Interviewer: Which surface of the target does the binder cover?

Designer: Mainly one face of a helix near the N-terminus, along with the C-terminal end of the chain. The target is a ribbon-helix-helix CopG domain-containing protein from an unclassified Caudoviricetes virus, and the binder is a nanobody. All structures and binding outcomes here are computed predictions, not laboratory measurements.

Interviewer: The target sequence is MTGIRVYTLLTPGQKAELTALAAKLDRSVSYLIGRAIKDHIGGRARYSSAEATKKVFTRTDKETADRVKAVAAANSVHEWEVVNAAVETYLEAQN

The starting nanobody is DVQLVESGGGLVQPGGSLRLSCAASESIAGIKKMAWYRQGPGEQRELVAVILDNGITGYADSVKGRFTISRDNAKNMVYLLMSNLRPEDTAVYYCNRARGGPWGQGTQVTVSS

Modelled complex:
Amino acid sequence: MTGIRVYTLLTPGQKAELTALAAKLDRSVSYLIGRAIKDHIGGRARYSSAEATKKVFTRTDKETADRVKAVAAANSVHEWEVVNAAVETYLEAQN
Amino acid sequence: DVQLVESGGGLVQPGGSLRLSCAASESIAGIKKMAWYRQGPGEQRELVAVILDNGITGYADSVKGRFTISRDNAKNMVYLLMSNLRPEDTAVYYCNRARGGPWGQGTQVTVSS
């Protein structure tokens, strides 16, 4: 179910890397952000970069959106920062 | 891990071109992501180009259409062809695995009239 819009901000480098991976997998950047949330959301010690300026969206189900909200609240950060951290972890896992 | 040595930097005028080279100490054929990063004065090191093991590339918007990353797995080389260079491209350029380390010394590119 892709009914709930969730956004993040990416650094130019994160976007470049994610775009390349999306092309390799024949998927959209939006799809990969959704995968990152589902597979890699968790408590990271660091959540944001001052250079994250590229706004991107995905759509996801209620359960996943609620997890983003809960993790953001638990860590006193914005939801977009939780998603950014999940994308970072996803990109690390693809090395 | 793989040792990577950058070269090919220099002083160039705006609008000019430059090719950076990255020599690897061992085979890069199995490395899924190779990348060029840059760090300008007072800035954090940021990825500007990435190339995957199947040759697919990605670029930061600021360099897209002007920079071309390539890899030659047989020679254990990664390249960055930079065209239409601008003063804001001035930086130390580093080659590495995407999300790798440790970093080499890099190669300085200075774009100035």

Numbering runs sequentially along each chain, not by an antibody scheme. What does p.Gly58Asn do in the nanobody's CDR2?

Designer: Gly58 only grazes the target's Ala16 and Ala20. Predicted affinity decreases sharply, and the model cannot place the variant reliably. There may be little room for a side chain so near the helix.

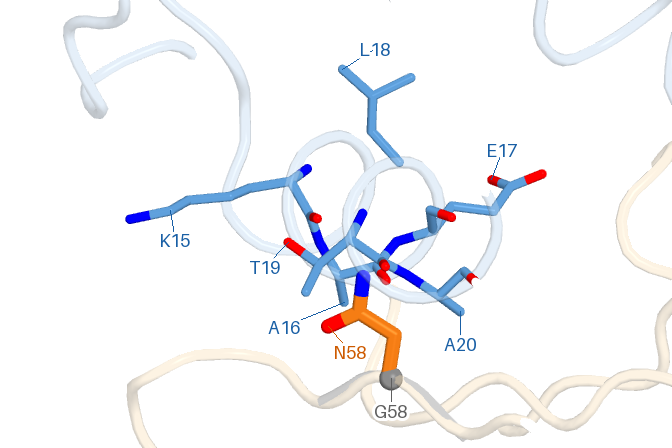
The change p.Gly58Asn, overlaid on the parent's pose near target Ala16 and Ala20, with the old residue gray, the new one orange and the target blue. These views use one predicted model apiece and draw its polar contacts as dashes; some don't hold up in repeat predictions, and the text doesn't count them.

Interviewer: And p.Lys33Tyr, in CDR1?

Designer: Lys33 forms a salt bridge with target Glu17, hydrogen-bonds to the backbone of Leu91, and rests against Gln94 and Asn95. The variant scores far below the parent sequence, with no dependable pose. Losing the charge that pairs with Glu17 is a likely cause.

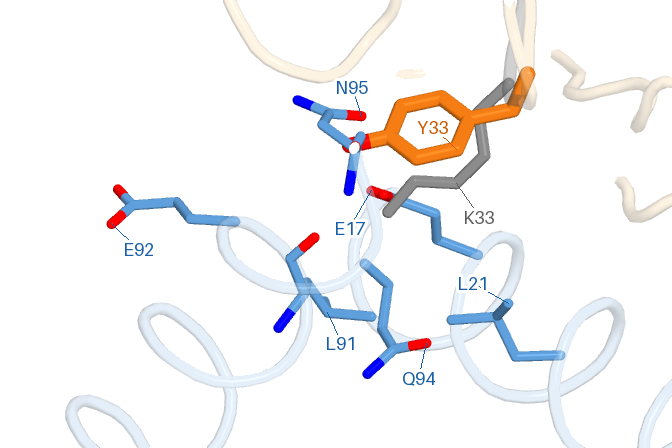
The change p.Lys33Tyr, overlaid on the parent's pose near target Glu17, Leu91, Gln94 and Asn95.

Interviewer: What about p.Asp53Asn?

Designer: Asp53, in CDR2, makes a salt bridge with target Lys24. Predicted binding is reduced, and the pose becomes uncertain. Asparagine is nearly the same shape but neutral, which suggests that the charge matters.

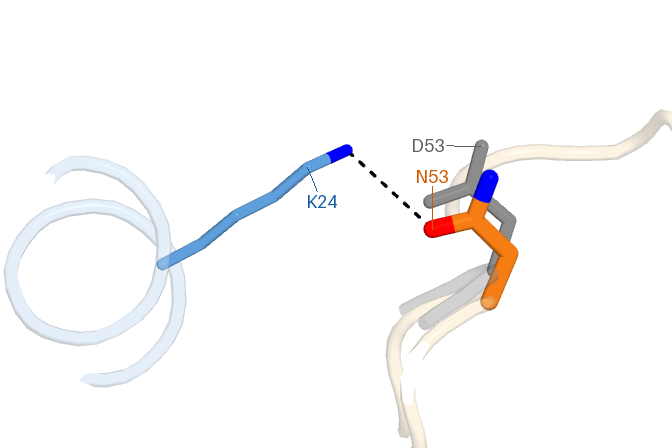
The change p.Asp53Asn beside target Lys24.

Interviewer: How does p.Arg99Leu fare in CDR3?

Designer: Arg99 pairs with two target acids, Glu17 and Glu88, and lies against Leu91 and Glu92. The variant is much less likely to bind, by the model, and finds no clear placement. Leucine presumably leaves those acids short of a partner.

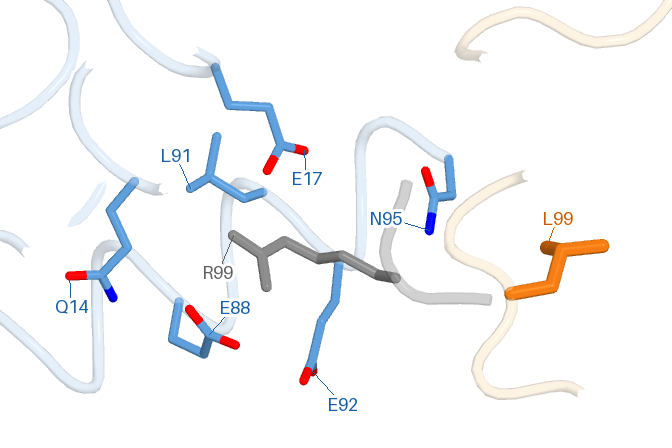
The change p.Arg99Leu, overlaid on the parent's pose near target Glu17, Glu88, Leu91 and Glu92.

Interviewer: Suppose the change is p.Asp53Trp.

Designer: That replaces the partner of target Lys24 with a large aromatic ring. Predicted affinity decreases steeply, and no trustworthy pose emerges. Bulk apparently cannot stand in for the salt bridge.

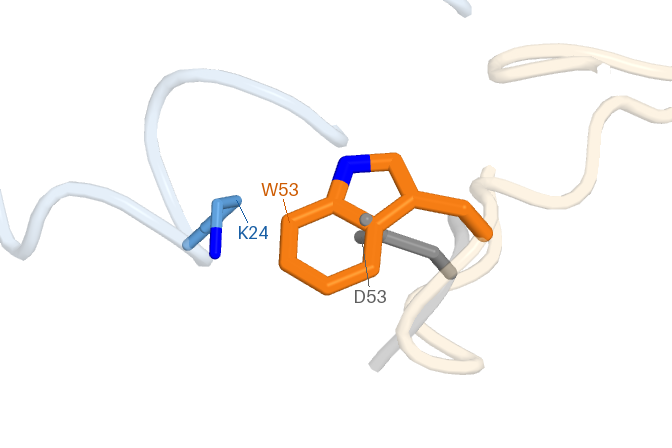
The change p.Asp53Trp beside target Lys24.

Interviewer: And something small there, p.Asp53Ala?

Designer: The acid facing target Lys24 becomes a methyl group. This scores far below the parent sequence, with the docking unresolved. Alanine is unlikely to crowd anything, so the missing acid is the simpler explanation.

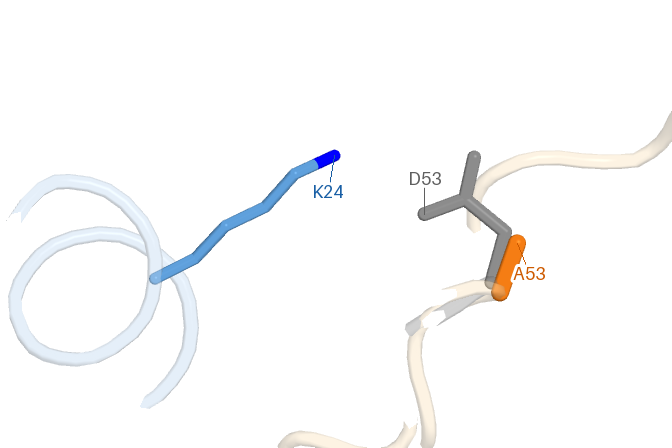
The change p.Asp53Ala, overlaid on the parent's pose beside target Lys24.

Interviewer: What happens with p.Ile56Asp?

Designer: Ile56, in CDR2, sits against the target's Ala20, Ala23 and Lys24. Predicted binding is greatly reduced, and the model settles on no firm arrangement. An acid might pair with Lys24, but it probably makes a poor cover for two nonpolar alanines.

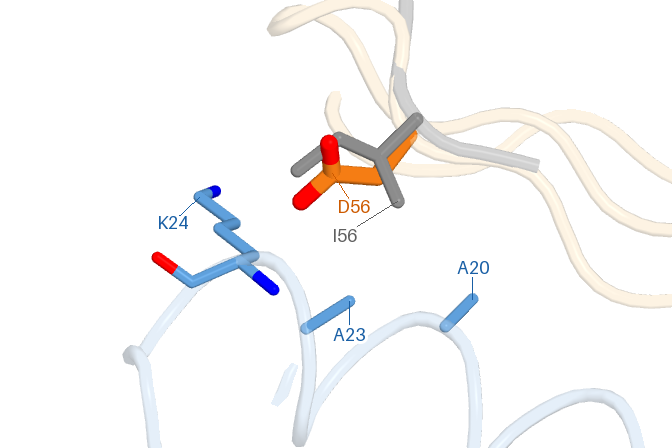
The change p.Ile56Asp, overlaid on the parent's pose near target Ala20, Ala23 and Lys24.

Interviewer: And p.Leu52Gly, in the same loop?

Designer: Leu52 nestles against target Ala20, Leu21 and Lys24. By the model, the variant is far less likely to bind, and its pose is unreliable. Glycine removes the hydrophobic side chain and may also loosen the loop.

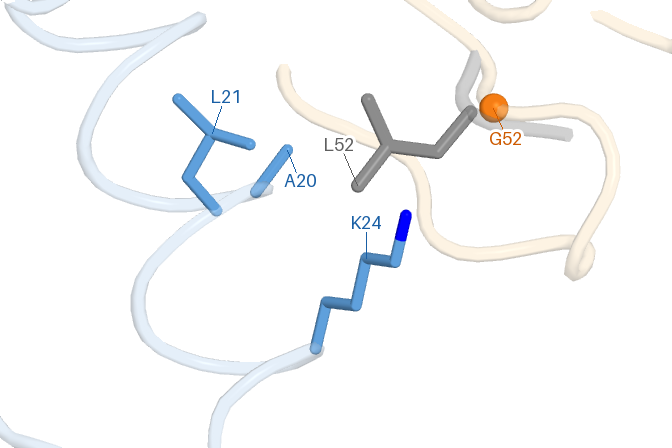
The change p.Leu52Gly, overlaid on the parent's pose near target Ala20, Leu21 and Lys24.

Interviewer: What does p.Asp53His give?

Designer: Histidine takes the place of the acid paired with target Lys24. Predicted affinity decreases greatly, without a convincing pose. Like asparagine, tryptophan and alanine, it lacks a negative charge, which seems to be the common problem.

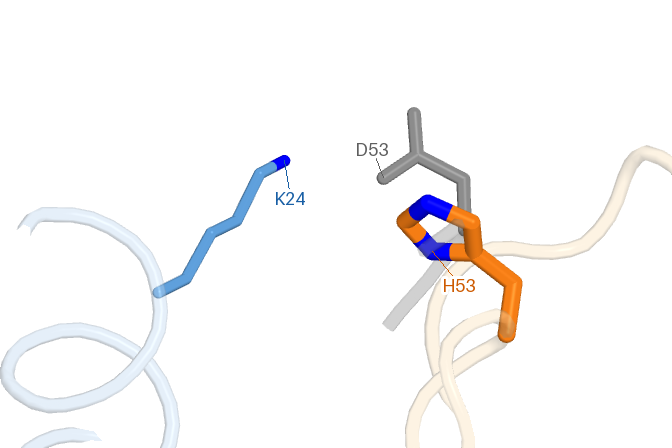
The change p.Asp53His beside target Lys24.

Interviewer: How about p.Thr57Ile?

Designer: Thr57, in CDR2, merely brushes target Ala20. The variant scores far below the parent sequence and cannot be placed with confidence. So faint a contact does not explain the result.

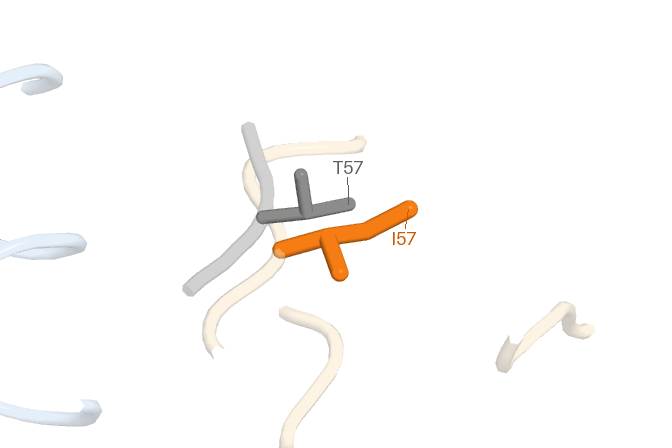
The change p.Thr57Ile, with no target residue close enough to be drawn.

Interviewer: And p.Leu52Phe?

Designer: A ring replaces the leucine lying on target Ala20, Leu21 and Lys24. Predicted binding is improved, and this becomes the parent sequence. Phe52 touches the same three residues, although the nanobody's Lys33 loses its contact with target Gln94. The broader side chain probably covers this hydrophobic patch more fully.

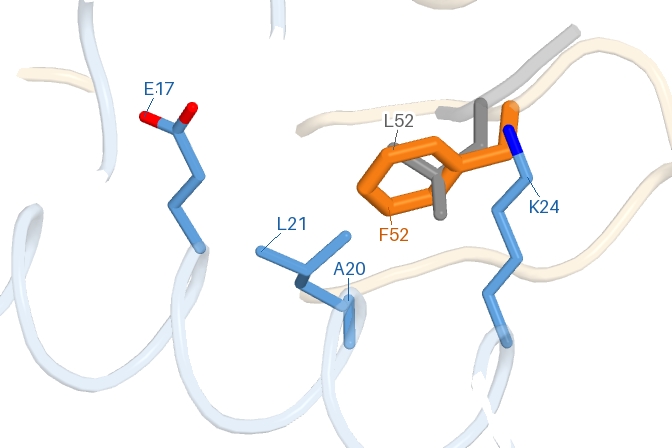
The change p.Leu52Phe near target Ala20, Leu21 and Lys24.

Interviewer: On that background, what does p.Lys33Glu do?

Designer: Lys33 still pairs with target Glu17, bonds to the Leu91 backbone and touches Asn95. The variant is much less likely to bind, by the model, and has no settled pose. Glutamate would be expected to repel Glu17 and, like tyrosine, cannot supply the salt bridge.

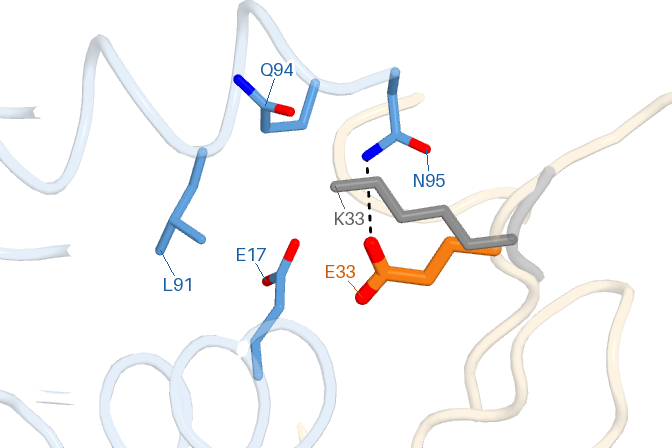
The change p.Lys33Glu near target Glu17, Leu91, Gln94 and Asn95.

Interviewer: And p.Arg99Tyr?

Designer: Arg99 bridges target Glu17 and Glu88 while leaning on Leu91 and Glu92. Predicted affinity decreases sharply, leaving the placement in doubt. Tyrosine offers surface for packing, but the acids here appear to need a positive charge.

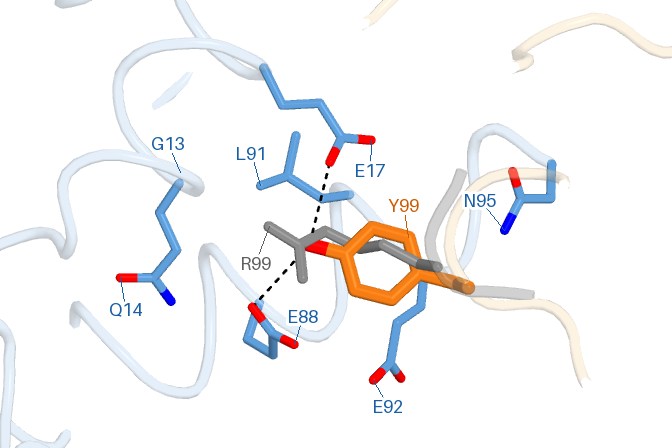
The change p.Arg99Tyr near target Glu17, Glu88, Leu91 and Glu92.

Interviewer: What about p.Lys32Tyr, in CDR1?

Designer: Lys32 makes only glancing contact with target Lys24 and Gln94. The variant scores far above the parent sequence and takes its place. Tyr32 lies against target Leu21, Lys24, Gln94 and Asn95, and its neighbour Lys33 gains a hydrogen bond to the Gln94 backbone. The ring seems to span the helix and the C-terminal tail, and it may also relieve repulsion between two lysines.

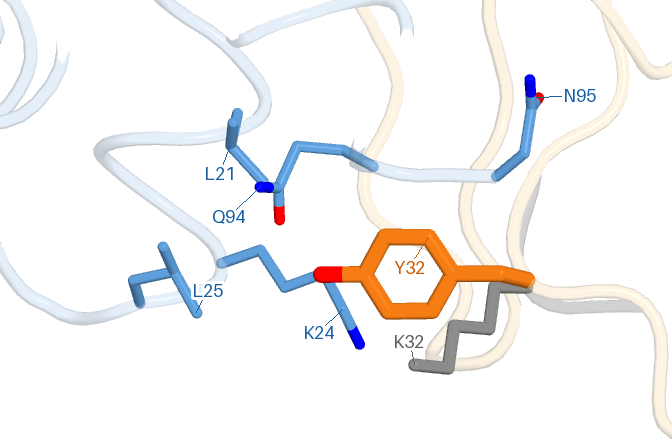
The change p.Lys32Tyr near target Leu21, Lys24, Gln94 and Asn95.

Interviewer: And p.Gly101Pro?

Designer: Gly101, in CDR3, has no consistent contact with the target. Predicted affinity increases, so the change joins the parent sequence. Pro101 makes no lasting contact either, but the nanobody's Val50 now rests on target Glu17. Proline may stiffen the loop carrying Arg99, though the contacts do not establish that.

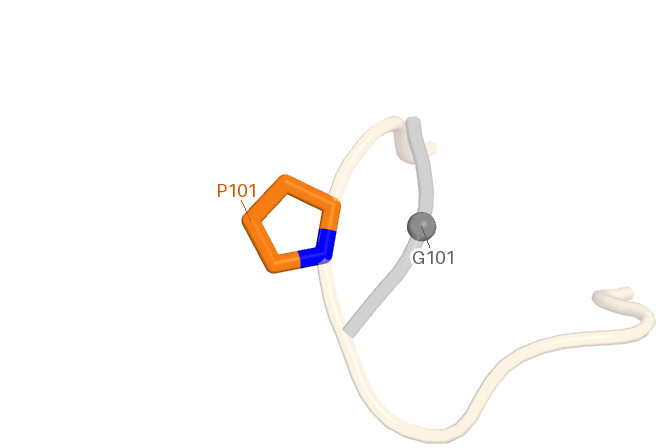
The change p.Gly101Pro, with no target residue close enough to be drawn.

Interviewer: With Tyr32 and Pro101 present, how does p.Arg99Tyr behave?

Designer: Arg99 starts with both salt bridges, to target Glu17 and Glu88, and its packing on Leu91 and Glu92. Predicted binding is greatly reduced. Tyr99 only skims Glu88, while the nanobody's Lys33 stops packing against target Glu17 and its Ala60 leaves target Pro12. Losing the arginine seems to disturb the wider interface.

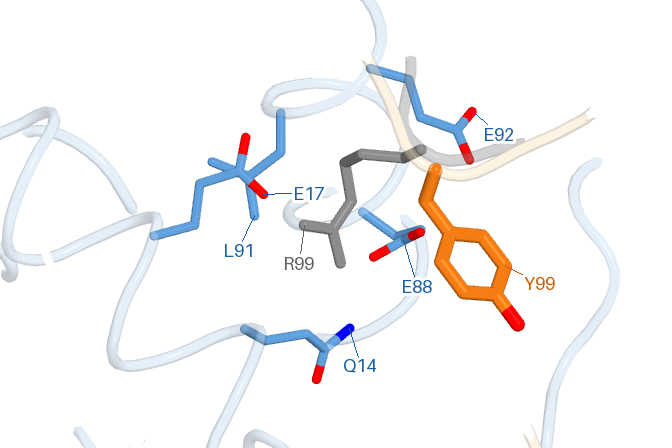
The change p.Arg99Tyr near target Glu17, Glu88, Leu91 and Glu92.

Interviewer: And p.Arg99Asn?

Designer: A short, neutral amide replaces the arginine that pairs with target Glu17 and Glu88. This scores below the parent sequence. Asn99 hydrogen-bonds to Glu88, but the nanobody's Lys33 and Val50 both lose their packing on Glu17. That bond may soften the loss compared with tyrosine, without replacing the salt bridges.

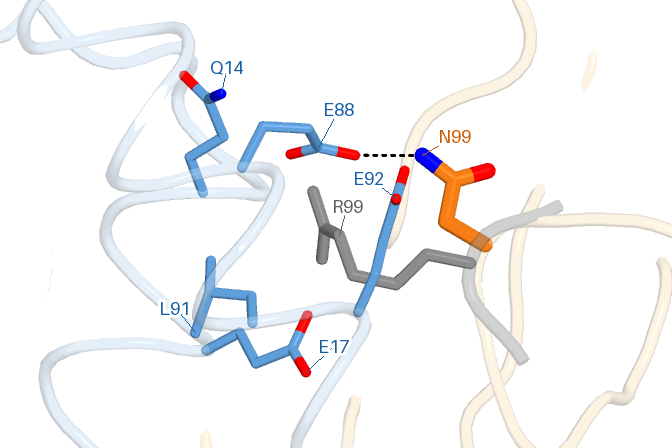
The change p.Arg99Asn near target Glu17, Glu88, Leu91 and Glu92.

Interviewer: What does p.Phe52Leu do in this setting?

Designer: It restores the original residue where Phe52 covers target Ala20, Leu21 and Lys24. The variant is far less likely to bind, by the model. Leu52 reaches Ala20 and Lys24 but not Leu21, and the nanobody's Lys33 loses its bond to the target's Leu91 backbone. This supports the idea that the ring fills the site better.

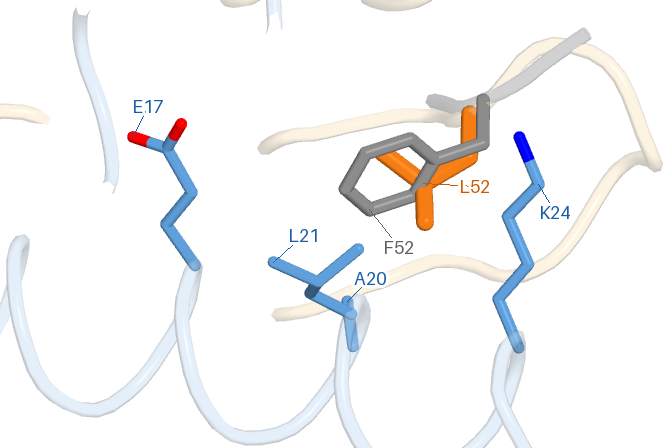
The change p.Phe52Leu near target Ala20, Leu21 and Lys24.

Interviewer: Which design comes out best overall?

Designer: The one carrying p.Leu52Phe, p.Lys32Tyr and p.Gly101Pro. It scores far above the starting nanobody, and its predicted interface is confident.

Its sequence is DVQLVESGGGLVQPGGSLRLSCAASESIAGIYKMAWYRQGPGEQRELVAVIFDNGITGYADSVKGRFTISRDNAKNMVYLLMSNLRPEDTAVYYCNRARGPPWGQGTQVTVSS

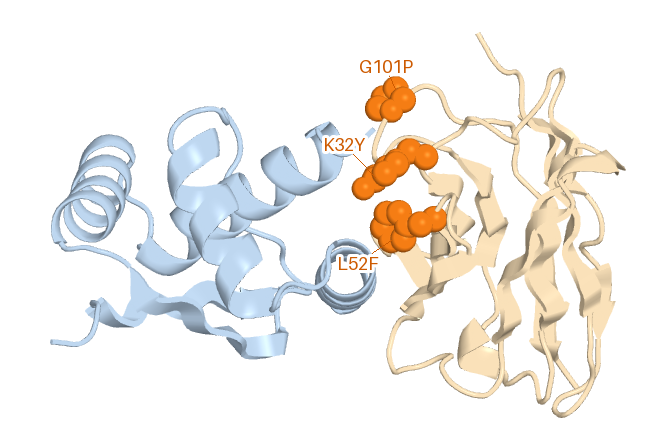
The whole final complex, with the target pale blue, the binder pale orange and the side chains that differ from the start as orange spheres.

Interviewer: So what does this target want from a binder?

Designer: The predictions favor matched charges around a hydrophobic patch. On the nanobody, that means positive Lys33 facing target Glu17, positive Arg99 reaching Glu17 and Glu88, and negative Asp53 facing Lys24. Phe52 and Ile56 supply nonpolar cover for the helix around target Ala20, and aromatic Tyr32 links Lys24 to the tail at Gln94 and Asn95. Proline is favored over glycine at nanobody position 101, perhaps for loop shape.

They argue against neutralizing those three charged residues, reversing the charge at 33, shrinking the side chain at 52 or putting an acid at 56. Gly58 and Thr57 also seem best kept, since even at these lightly touching positions the changes tried greatly reduce predicted binding.